Fitting a nanobody to a helical face of an L7Ae-family protein

A helical surface built largely from small residues gives a binder little to grip. At this site on a ribosomal protein L7Ae/L30e/S12e/Gadd45 domain-containing protein, leucine and isoleucine side chains lie among glycines, alanine and polar groups. The chemical problem is to cover the nonpolar atoms while leaving their polar neighbors with hydrogen-bond partners or access to water.

Target sequence: MSELDSEAASALASLVGIGCQSGDTVMGLSAVRRARELAFVFADAELAQGTLGELSRLRGSGTRVYRVTPLRLLTAAAGREDVLVVGIKPGSLADGIAKKM

Starting nanobody: QVQLVESGGRLVQTGGSLRLSCAASGDILSIINVGWFRQAPGKEREFVAAILFSDDSAYYADSVAGRFTISRDNAKNTVALQMNSLKPEDTAIYYCAAKVKGNAAGLYGYWGQGTQVTVSS

Predicted structure:
């Protein structure tokens, strides 16, 4: 599982916020587990190792998975400092995120 | 404070094109992004497109991707939505909205009055 550094995470925060408005950002572990298809998953590095391992296995279906320390760098702009995992659905938002990485 | 005024909505035929404009005034330097939203009668408002003021990167709802283009003219403080290949499903009131520094996360704090777009078959 790759690490997303804090400067990169801060640069993506506006896109995560746009995704909340567009419906392309999925918030929280339960929602990520239920999602049918994700281009990205960003996980707080403080998650239990078992949970990080579960999320890392999503790479087998093409999902790009990153640790973020702390995840609120991505989620504070969306008002969700309470979540430890976010997912991004495929589409133009995910493409924009990929280009900024 | 920011004021937004939409213009350009009208009746067009299916397959036609239309350009909407959103004129921004007031505290322009506080704007982080501008989005276009639309609301059809009896439906919830939905996201259409957004443009980041930092680098002019653009993002689209799946339903309009490839047909609509959002762009910005910094000199005039306007944001445009070029709508091509219009379908009856695009019929709605279109709103521009601005997210500014200091707004609660995820919220667009300033909204225009709306402009009606009607696409006839």
């Amino acid at each position: 599982m790759s690490e997303l550094d804090s400067e990169a995470a801060s640069a993506l925060a506006s896109l995560v916020g746009i995704g909340c408005q567009s419906g392309d950002t999925v918030m929280g572990l339960s929602a990520v587990r239920r999602a049918r298809e994700l281009a990205f998953v960003f996980a707080d590095a403080e998650l239990a190792q078992g949970t990080l391992g579960e999320l890392s296995r999503l790479r087998g279906s093409g999902t790009r998975v990153y640790r973020v320390t702390p995840l609120r760098l991505l989620t504070a702009a969306a008002g969700r400092e309470d979540v430890l995992v976010v997912g991004i659905k495929p589409g133009s938002l995910a493409d924009g995120i990929a280009k900024k990485m | 404070q920011v004021q937004l005024v939409e213009s350009g909505g009208r009746l067009v035929q299916t397959g036609g094109s239309l350009r909407l404009s959103c004129a921004a005034s007031g505290d322009i330097l506080s704007i982080i992004n501008v989005g276009w939203f639309r609301q059809a009668p009896g439906k919830e408002r939905e996201f259409v497109a957004a443009i980041l003021f930092s680098d002019d990167s653009a993002y689209y709802a799946d339903s309009v991707a490839g047909r609509f283009t959002i762009s910005r003219d910094n000199a005039k403080n306007t944001v445009a939505l070029q709508m091509n290949s219009l379908k009856p499903e695009d019929t709605a009131i279109y709103y521009c909205a601005a997210k500014v520094k200091g707004n609660a996360a995820g919220l667009y704090g300033y909204w225009g009055q709306g402009t009606q777009v009607t696409v006839s078959s």

Residues are numbered sequentially along each chain, not by an antibody scheme. All structures were computed, and each change in binding reflects how a structure prediction model scored the variant's interface, with nothing measured.

In the starting model, binder residues Phe47, Ala50, Leu52 and Tyr59 gathered around target Ile18, while the framework's Phe37 and Phe47 lay against target Gln21. Binder Asp55 formed a salt bridge with target Lys100, and CDR3 reached target Ala77. In each round a script mutated the reference, meaning the best design so far. All mutations were in the binder.

1. The first round combined Ile32Met, Tyr59Asp and Gly106Thr. Ile32 in CDR1 had grazed target Ser14, and Tyr59 in CDR2 had covered target Leu15, Ile18 and Leu93. In CDR3, the backbone of Gly106 had hydrogen-bonded to target Gln21 and to the backbone of target Ala77. The variant was a poorer predicted binder and could not be placed confidently on the target. A carboxylate on a nonpolar patch was a plausible cause, although the three mutations were not separated.

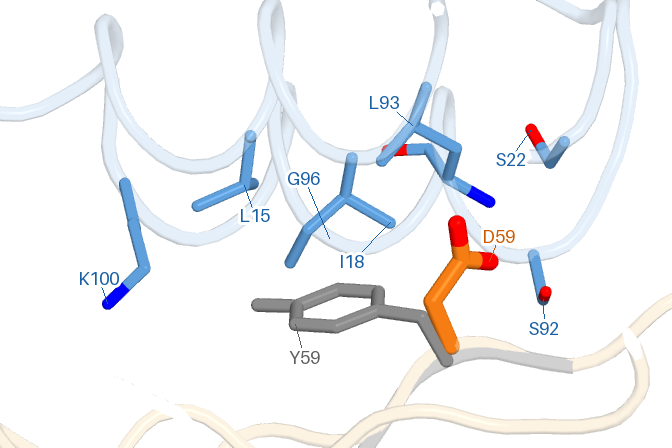
Tyr59Asp is overlaid on the earlier pose near target Leu15, Ile18 and Leu93, with the old side chain gray, the new one orange and target residues blue. Each close-up shows one of several predicted models, with close polar atoms joined by dashes; a bond that most other predictions lack is treated as absent in the text.

2. Leu52His, Tyr59Phe and Gly106Arg came next. Leu52 in CDR2 had shared target Ile18 with Tyr59, while Gly106 had supplied backbone hydrogen bonds. The combination was inferior by the score, and its binding mode was uncertain. Phenylalanine keeps the ring of tyrosine, so the polar histidine and the long, charged arginine were the larger chemical departures, but neither could be blamed individually.

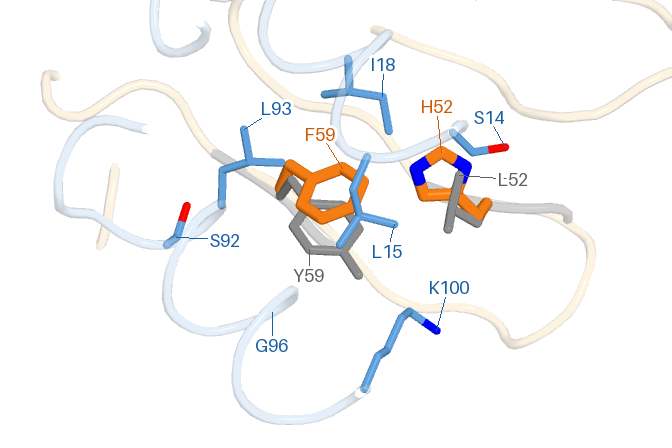
Tyr59Phe and Leu52His are superimposed on the earlier pose beside target Leu15, Ile18 and Leu93.

3. Leu52Gly, made alone, changed a residue that had rested against target Ile18. The mutation was predicted to be harmful, and no reliable complex emerged. Removing the side chain probably left part of the nonpolar patch uncovered and may also have loosened CDR2.

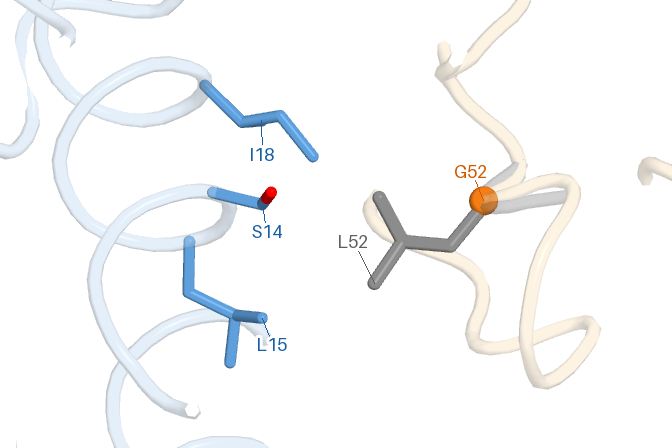
Leu52Gly is laid onto the earlier pose with target Ser14, Leu15 and Ile18.

4. Leu52Tyr was paired with Gly106Leu, replacing the leucine beside target Ile18 and the glycine bonded to target Gln21 and Ala77. The result was a poorer predicted binder with no dependable placement, so the starting design remained the reference. Both mutations added bulk, and either may have crowded the interface.

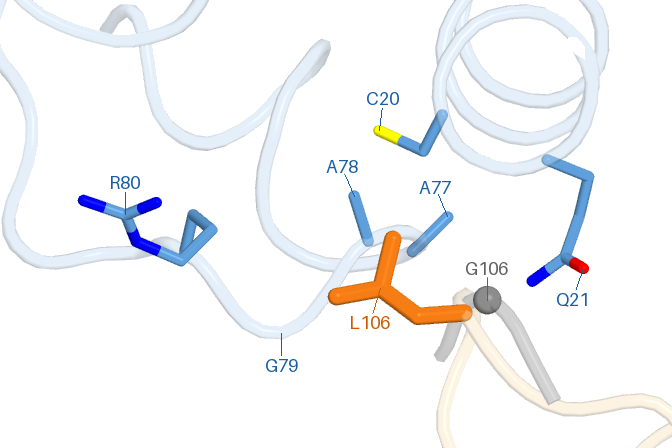
Gly106Leu is overlaid on the earlier pose near target Gln21, Ala77 and Gly79.

5. Gly106Pro alone altered the same CDR3 glycine, whose contacts with target Gln21 and Ala77 had run through its backbone. This variant was a far better predicted binder and became the reference. Pro106 only brushed target Ala77, the glycine's hydrogen bonds were gone, and binder Ala105 lost its packing there. However, binder Leu107 now settled against target Gly17 and Gln21. Proline restricts backbone rotation, so it probably acted by shaping the loop to present its neighbor. A glycine in a target helix leaves a hollow that a leucine can fill.

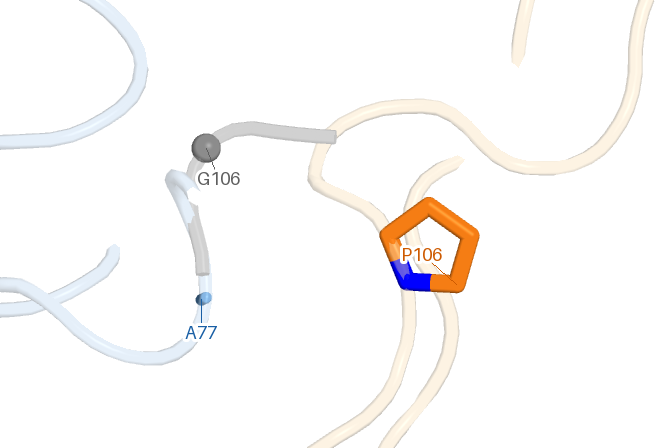
Gly106Pro is shown beside target Ala77, with the old binder laid onto the new pose.

6. Leu52Phe changed a side chain that, in the new reference, contacted target Leu15 and Ile18. It was predicted to be very harmful, and the nanobody's position became uncertain. Phenylalanine is also hydrophobic, which pointed to shape as the difficulty. Taken with round 3, this suggested that the position needed a side chain but had little room for a rigid ring.

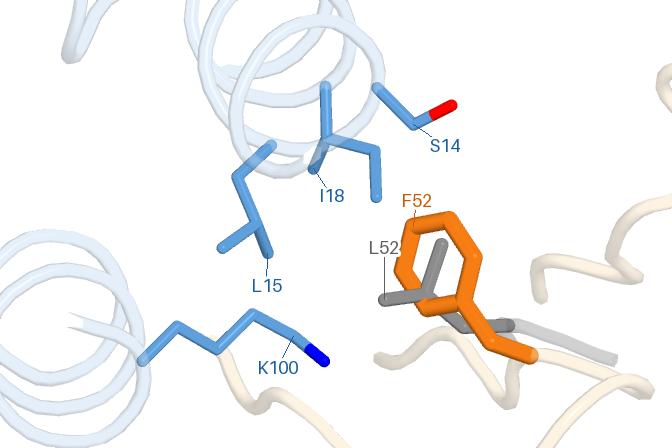
Leu52Phe is shown with target Ser14, Leu15, Ile18 and Lys100.

7. Leu52Phe appeared again, now with Tyr108Trp. Leu52 had touched target Leu15 and Ile18, and Tyr108 in CDR3 had lain against target Gln21. The pair was far inferior by the score and gave no trustworthy complex. Tryptophan did not rescue the phenylalanine, but little could be learned about its own effect.

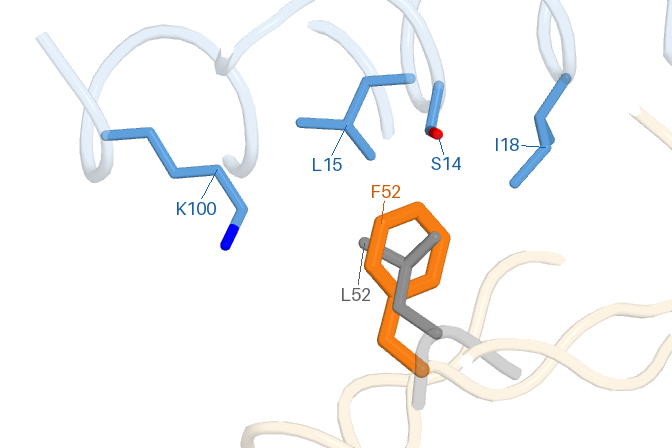
Leu52Phe from the double mutant appears near target Leu15, Ile18 and Lys100.

8. Asp55Trp, Lys99Phe and Pro106Phe introduced aromatic rings into CDR2 and CDR3. Asp55 had paired with target Lys100, Lys99 had leaned on target Ala77, and Pro106 had grazed that alanine. A much poorer predicted binder resulted, without a settled orientation. Loss of the salt bridge or of the proline's constraint could have explained it, as could the added bulk.

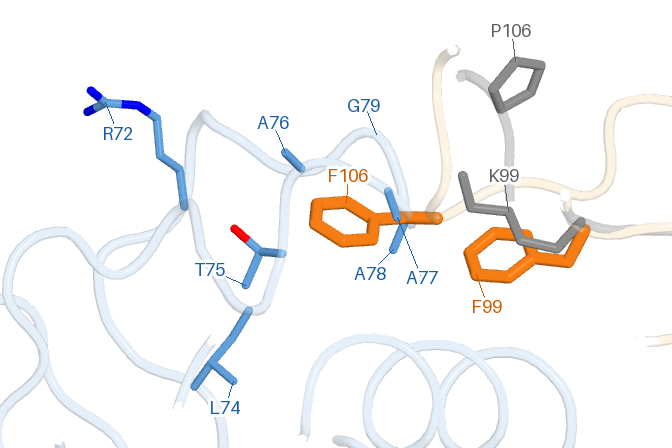
Pro106Phe and Lys99Phe are superimposed on the earlier pose near target Ala76, Ala77 and Ala78.

9. Ile32Trp, Asp55His and Tyr108Ile replaced, respectively, a light contact with target Ser14, the ion pair with target Lys100 and the ring against target Gln21. Together they were predicted to be strongly harmful, and the interface could not be modelled with confidence. Histidine cannot supply aspartate's negative charge, though the changes in size at the other positions may have mattered as much.

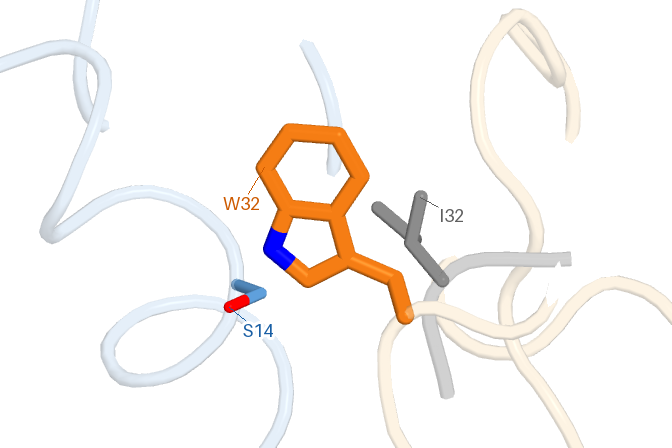
Ile32Trp is shown beside target Ser14.

10. This round made Asn33Ala, Asn103Thr and Leu107Phe. Asn33 in CDR1 had skimmed target Ser14, and Asn103 in CDR3 had skimmed target Ala76 and Ala77. Leu107 had fitted against target Gly17 and Gln21, with a main-chain hydrogen bond to target Ala77. By the score the variant was far inferior, and its placement was unreliable. A flat ring may have suited the hollow at target Gly17 less well than leucine, although either asparagine could also have been important.

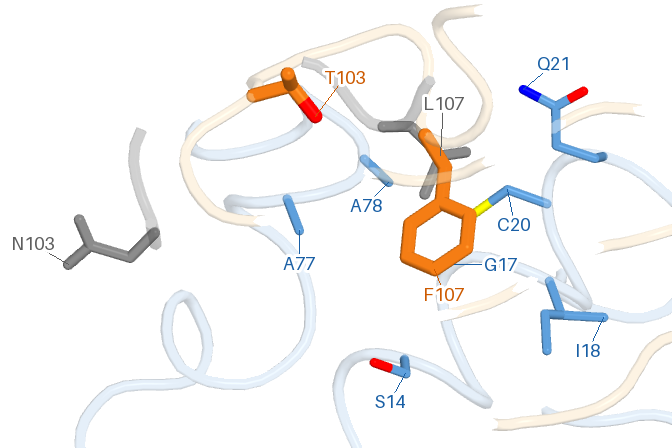
Leu107Phe and Asn103Thr appear with target Gly17, Gln21 and Ala77.

11. Ile32Leu, Asp55Thr and Ala105Ile were tried together. Ile32 and Ala105 had made only glancing contact with target Ser14 and Ala77, respectively, while Asp55 had held the salt bridge. The variant was a far poorer predicted binder, with no convincing docked arrangement. Every variant lacking Asp55 had fared badly, which was consistent with a role for its charge, but each had carried other mutations.

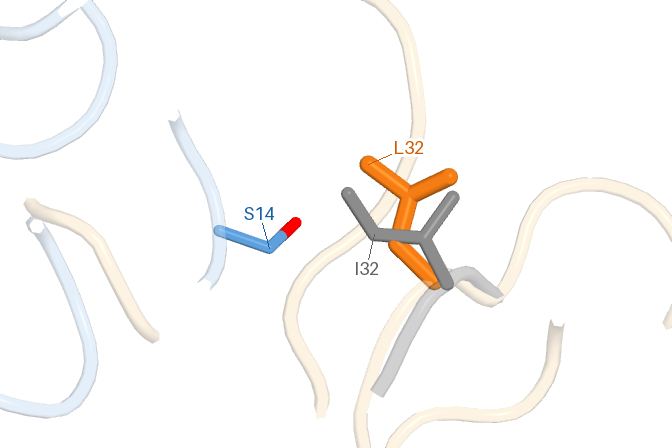
Ile32Leu is laid onto the earlier pose next to target Ser14.

12. Tyr59Val and Lys99Asp replaced the ring over target Leu15, Ile18 and Leu93 and the lysine against target Ala77. The pair was predicted to be helpful, and both mutations entered the reference. Val59 kept contact with target Ile18 and Leu93, whereas Asp99 had no persistent partner on the target. Binder Asn33 now met target Ile18, binder Leu52 no longer did, and the backbone of binder Tyr60 hydrogen-bonded to target Ser92. The smaller valine may have let the surfaces reseat, though its share of the gain was not isolated. One possible cost was that binder Asp62 approached the similarly charged target Asp24.

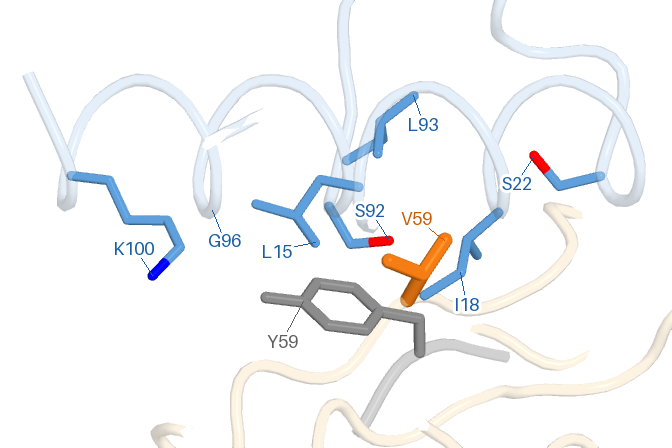
Tyr59Val is shown among target Leu15, Ile18, Ser92 and Leu93.

13. Ala58Leu and Val59Asp changed adjacent CDR2 residues. Ala58 had just reached target Ser92, and Val59 had sat on target Ile18 and Leu93. The variant was far inferior by the score and lacked a well-defined binding mode. As in round 1, the cost of stripping water from an aspartate at a nonpolar patch was a likely reason, with the larger leucine a possible contributor.

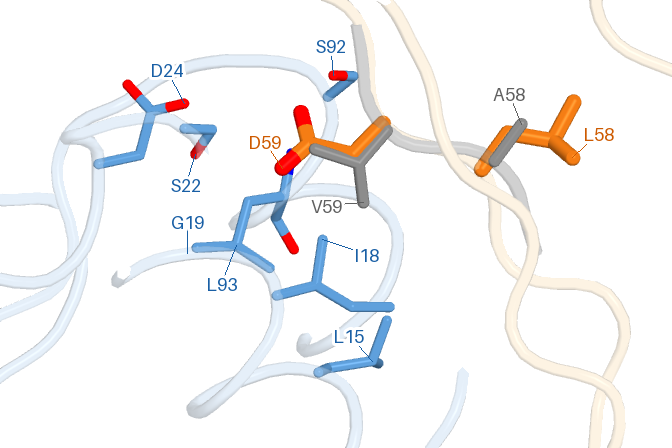
Val59Asp and Ala58Leu are overlaid on the earlier pose near target Ile18, Ser92 and Leu93.

14. Asn33Tyr and Leu107Gln accompanied the reversion Val59Tyr. Asn33 had touched target Ile18, Val59 target Ile18 and Leu93, and Leu107 target Gly17 and Ala77. The set was predicted to be very harmful. Yet Tyr33 still met target Ile18, and Tyr59 spread across target Leu15, Ile18, Ser92 and Leu93. Gln107 stayed on target Gly17 and hydrogen-bonded to the backbone of target Ala78. These reasonable-looking contacts did not explain the loss.

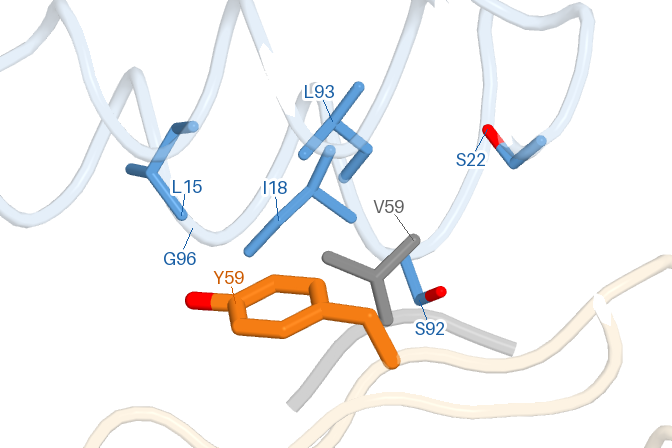
Val59Tyr appears with target Leu15, Ile18, Ser92 and Leu93.

15. Asn33His, Ser57Leu and Leu107Arg followed. Asn33 had adjoined target Ile18, Ser57 in CDR2 had brushed target Leu15, and Leu107 had contacted target Gly17 and Ala77. The combination was predicted to be harmless but brought no clear gain, so the reference was retained. His33 kept target Ile18, Leu57 reached target Gly96 and Lys100, Arg107 lay along target Gln21, and binder Pro106 met target Ala78. Arginine's methylene groups may have partly substituted for leucine, or gains and losses may have cancelled.

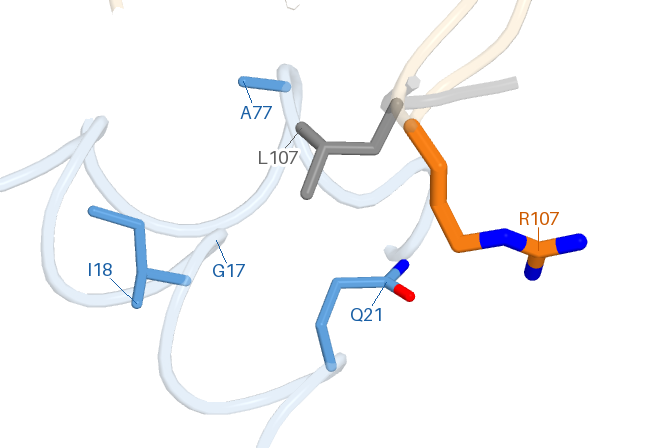
Leu107Arg is shown with target Gly17, Ile18, Gln21 and Ala77.

16. Ser57Val, Ala105Pro and Gly109Thr altered the edges of the interface. Ser57 had lightly touched target Leu15, and neither CDR3 residue had kept a steady contact. The variant was a better predicted binder and became the reference. Val57 rested on target Gly96, Pro105 rested on target Gly79, and binder Asn33 gained a hydrogen bond to target Ser14. Thr109 made no lasting contact. Covering exposed glycines with compact nonpolar groups probably helped, and another proline may have stiffened CDR3, but the credit belonged to the set.

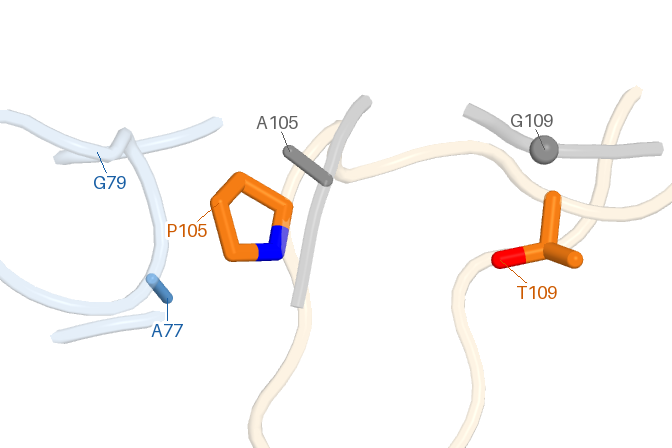
Ala105Pro and Gly109Thr are shown with target Ala77 and Gly79.

The design from round 16 was the best overall and a far better predicted binder than the starting nanobody, with a confidently modelled interface. It carried Ser57Val, Tyr59Val, Lys99Asp, Ala105Pro, Gly106Pro and Gly109Thr.

Final sequence: QVQLVESGGRLVQTGGSLRLSCAASGDILSIINVGWFRQAPGKEREFVAAILFSDDVAVYADSVAGRFTISRDNAKNTVALQMNSLKPEDTAIYYCAADVKGNAPPLYTYWGQGTQVTVSS

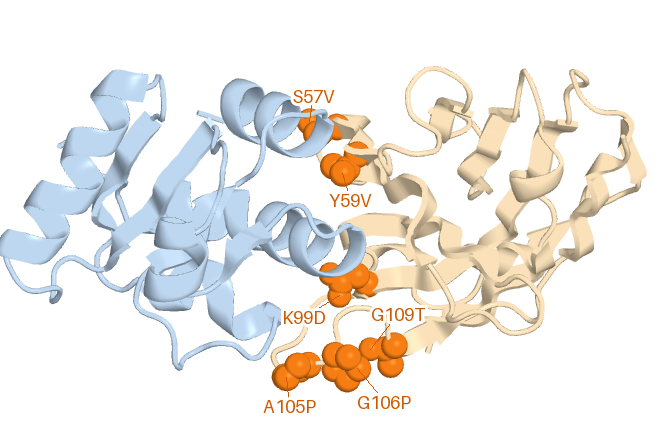
The whole final complex is shown with the target pale blue, the binder pale orange and the side chains that differ from the start as orange spheres.

For this target, the predictions favored a closely fitted nonpolar center. Binder Phe47, Ala50, Leu52 and Val59 covered the patch formed by target Leu15, Ile18 and Leu93, while the rings of binder Phe37, Phe47 and Tyr108 flanked target Gln21. Polar contacts bordered this center, joining binder Asp55 to target Lys100, binder Asn33 to target Ser14, and the backbone of binder Tyr60 to target Ser92. Aliphatic residues at binder positions 57, 105 and 107 covered the target's glycines, although arginine at 107 was tolerated in one combination.

The clearest predicted preferences, supported by single mutations, were for proline at binder position 106, apparently to shape CDR3, and for leucine over either glycine or phenylalanine at 52. On the weaker evidence of combined mutations, the predictions favored keeping the negative charge at binder position 55, keeping it away from 59, and avoiding new aromatic bulk in the loops that face the target.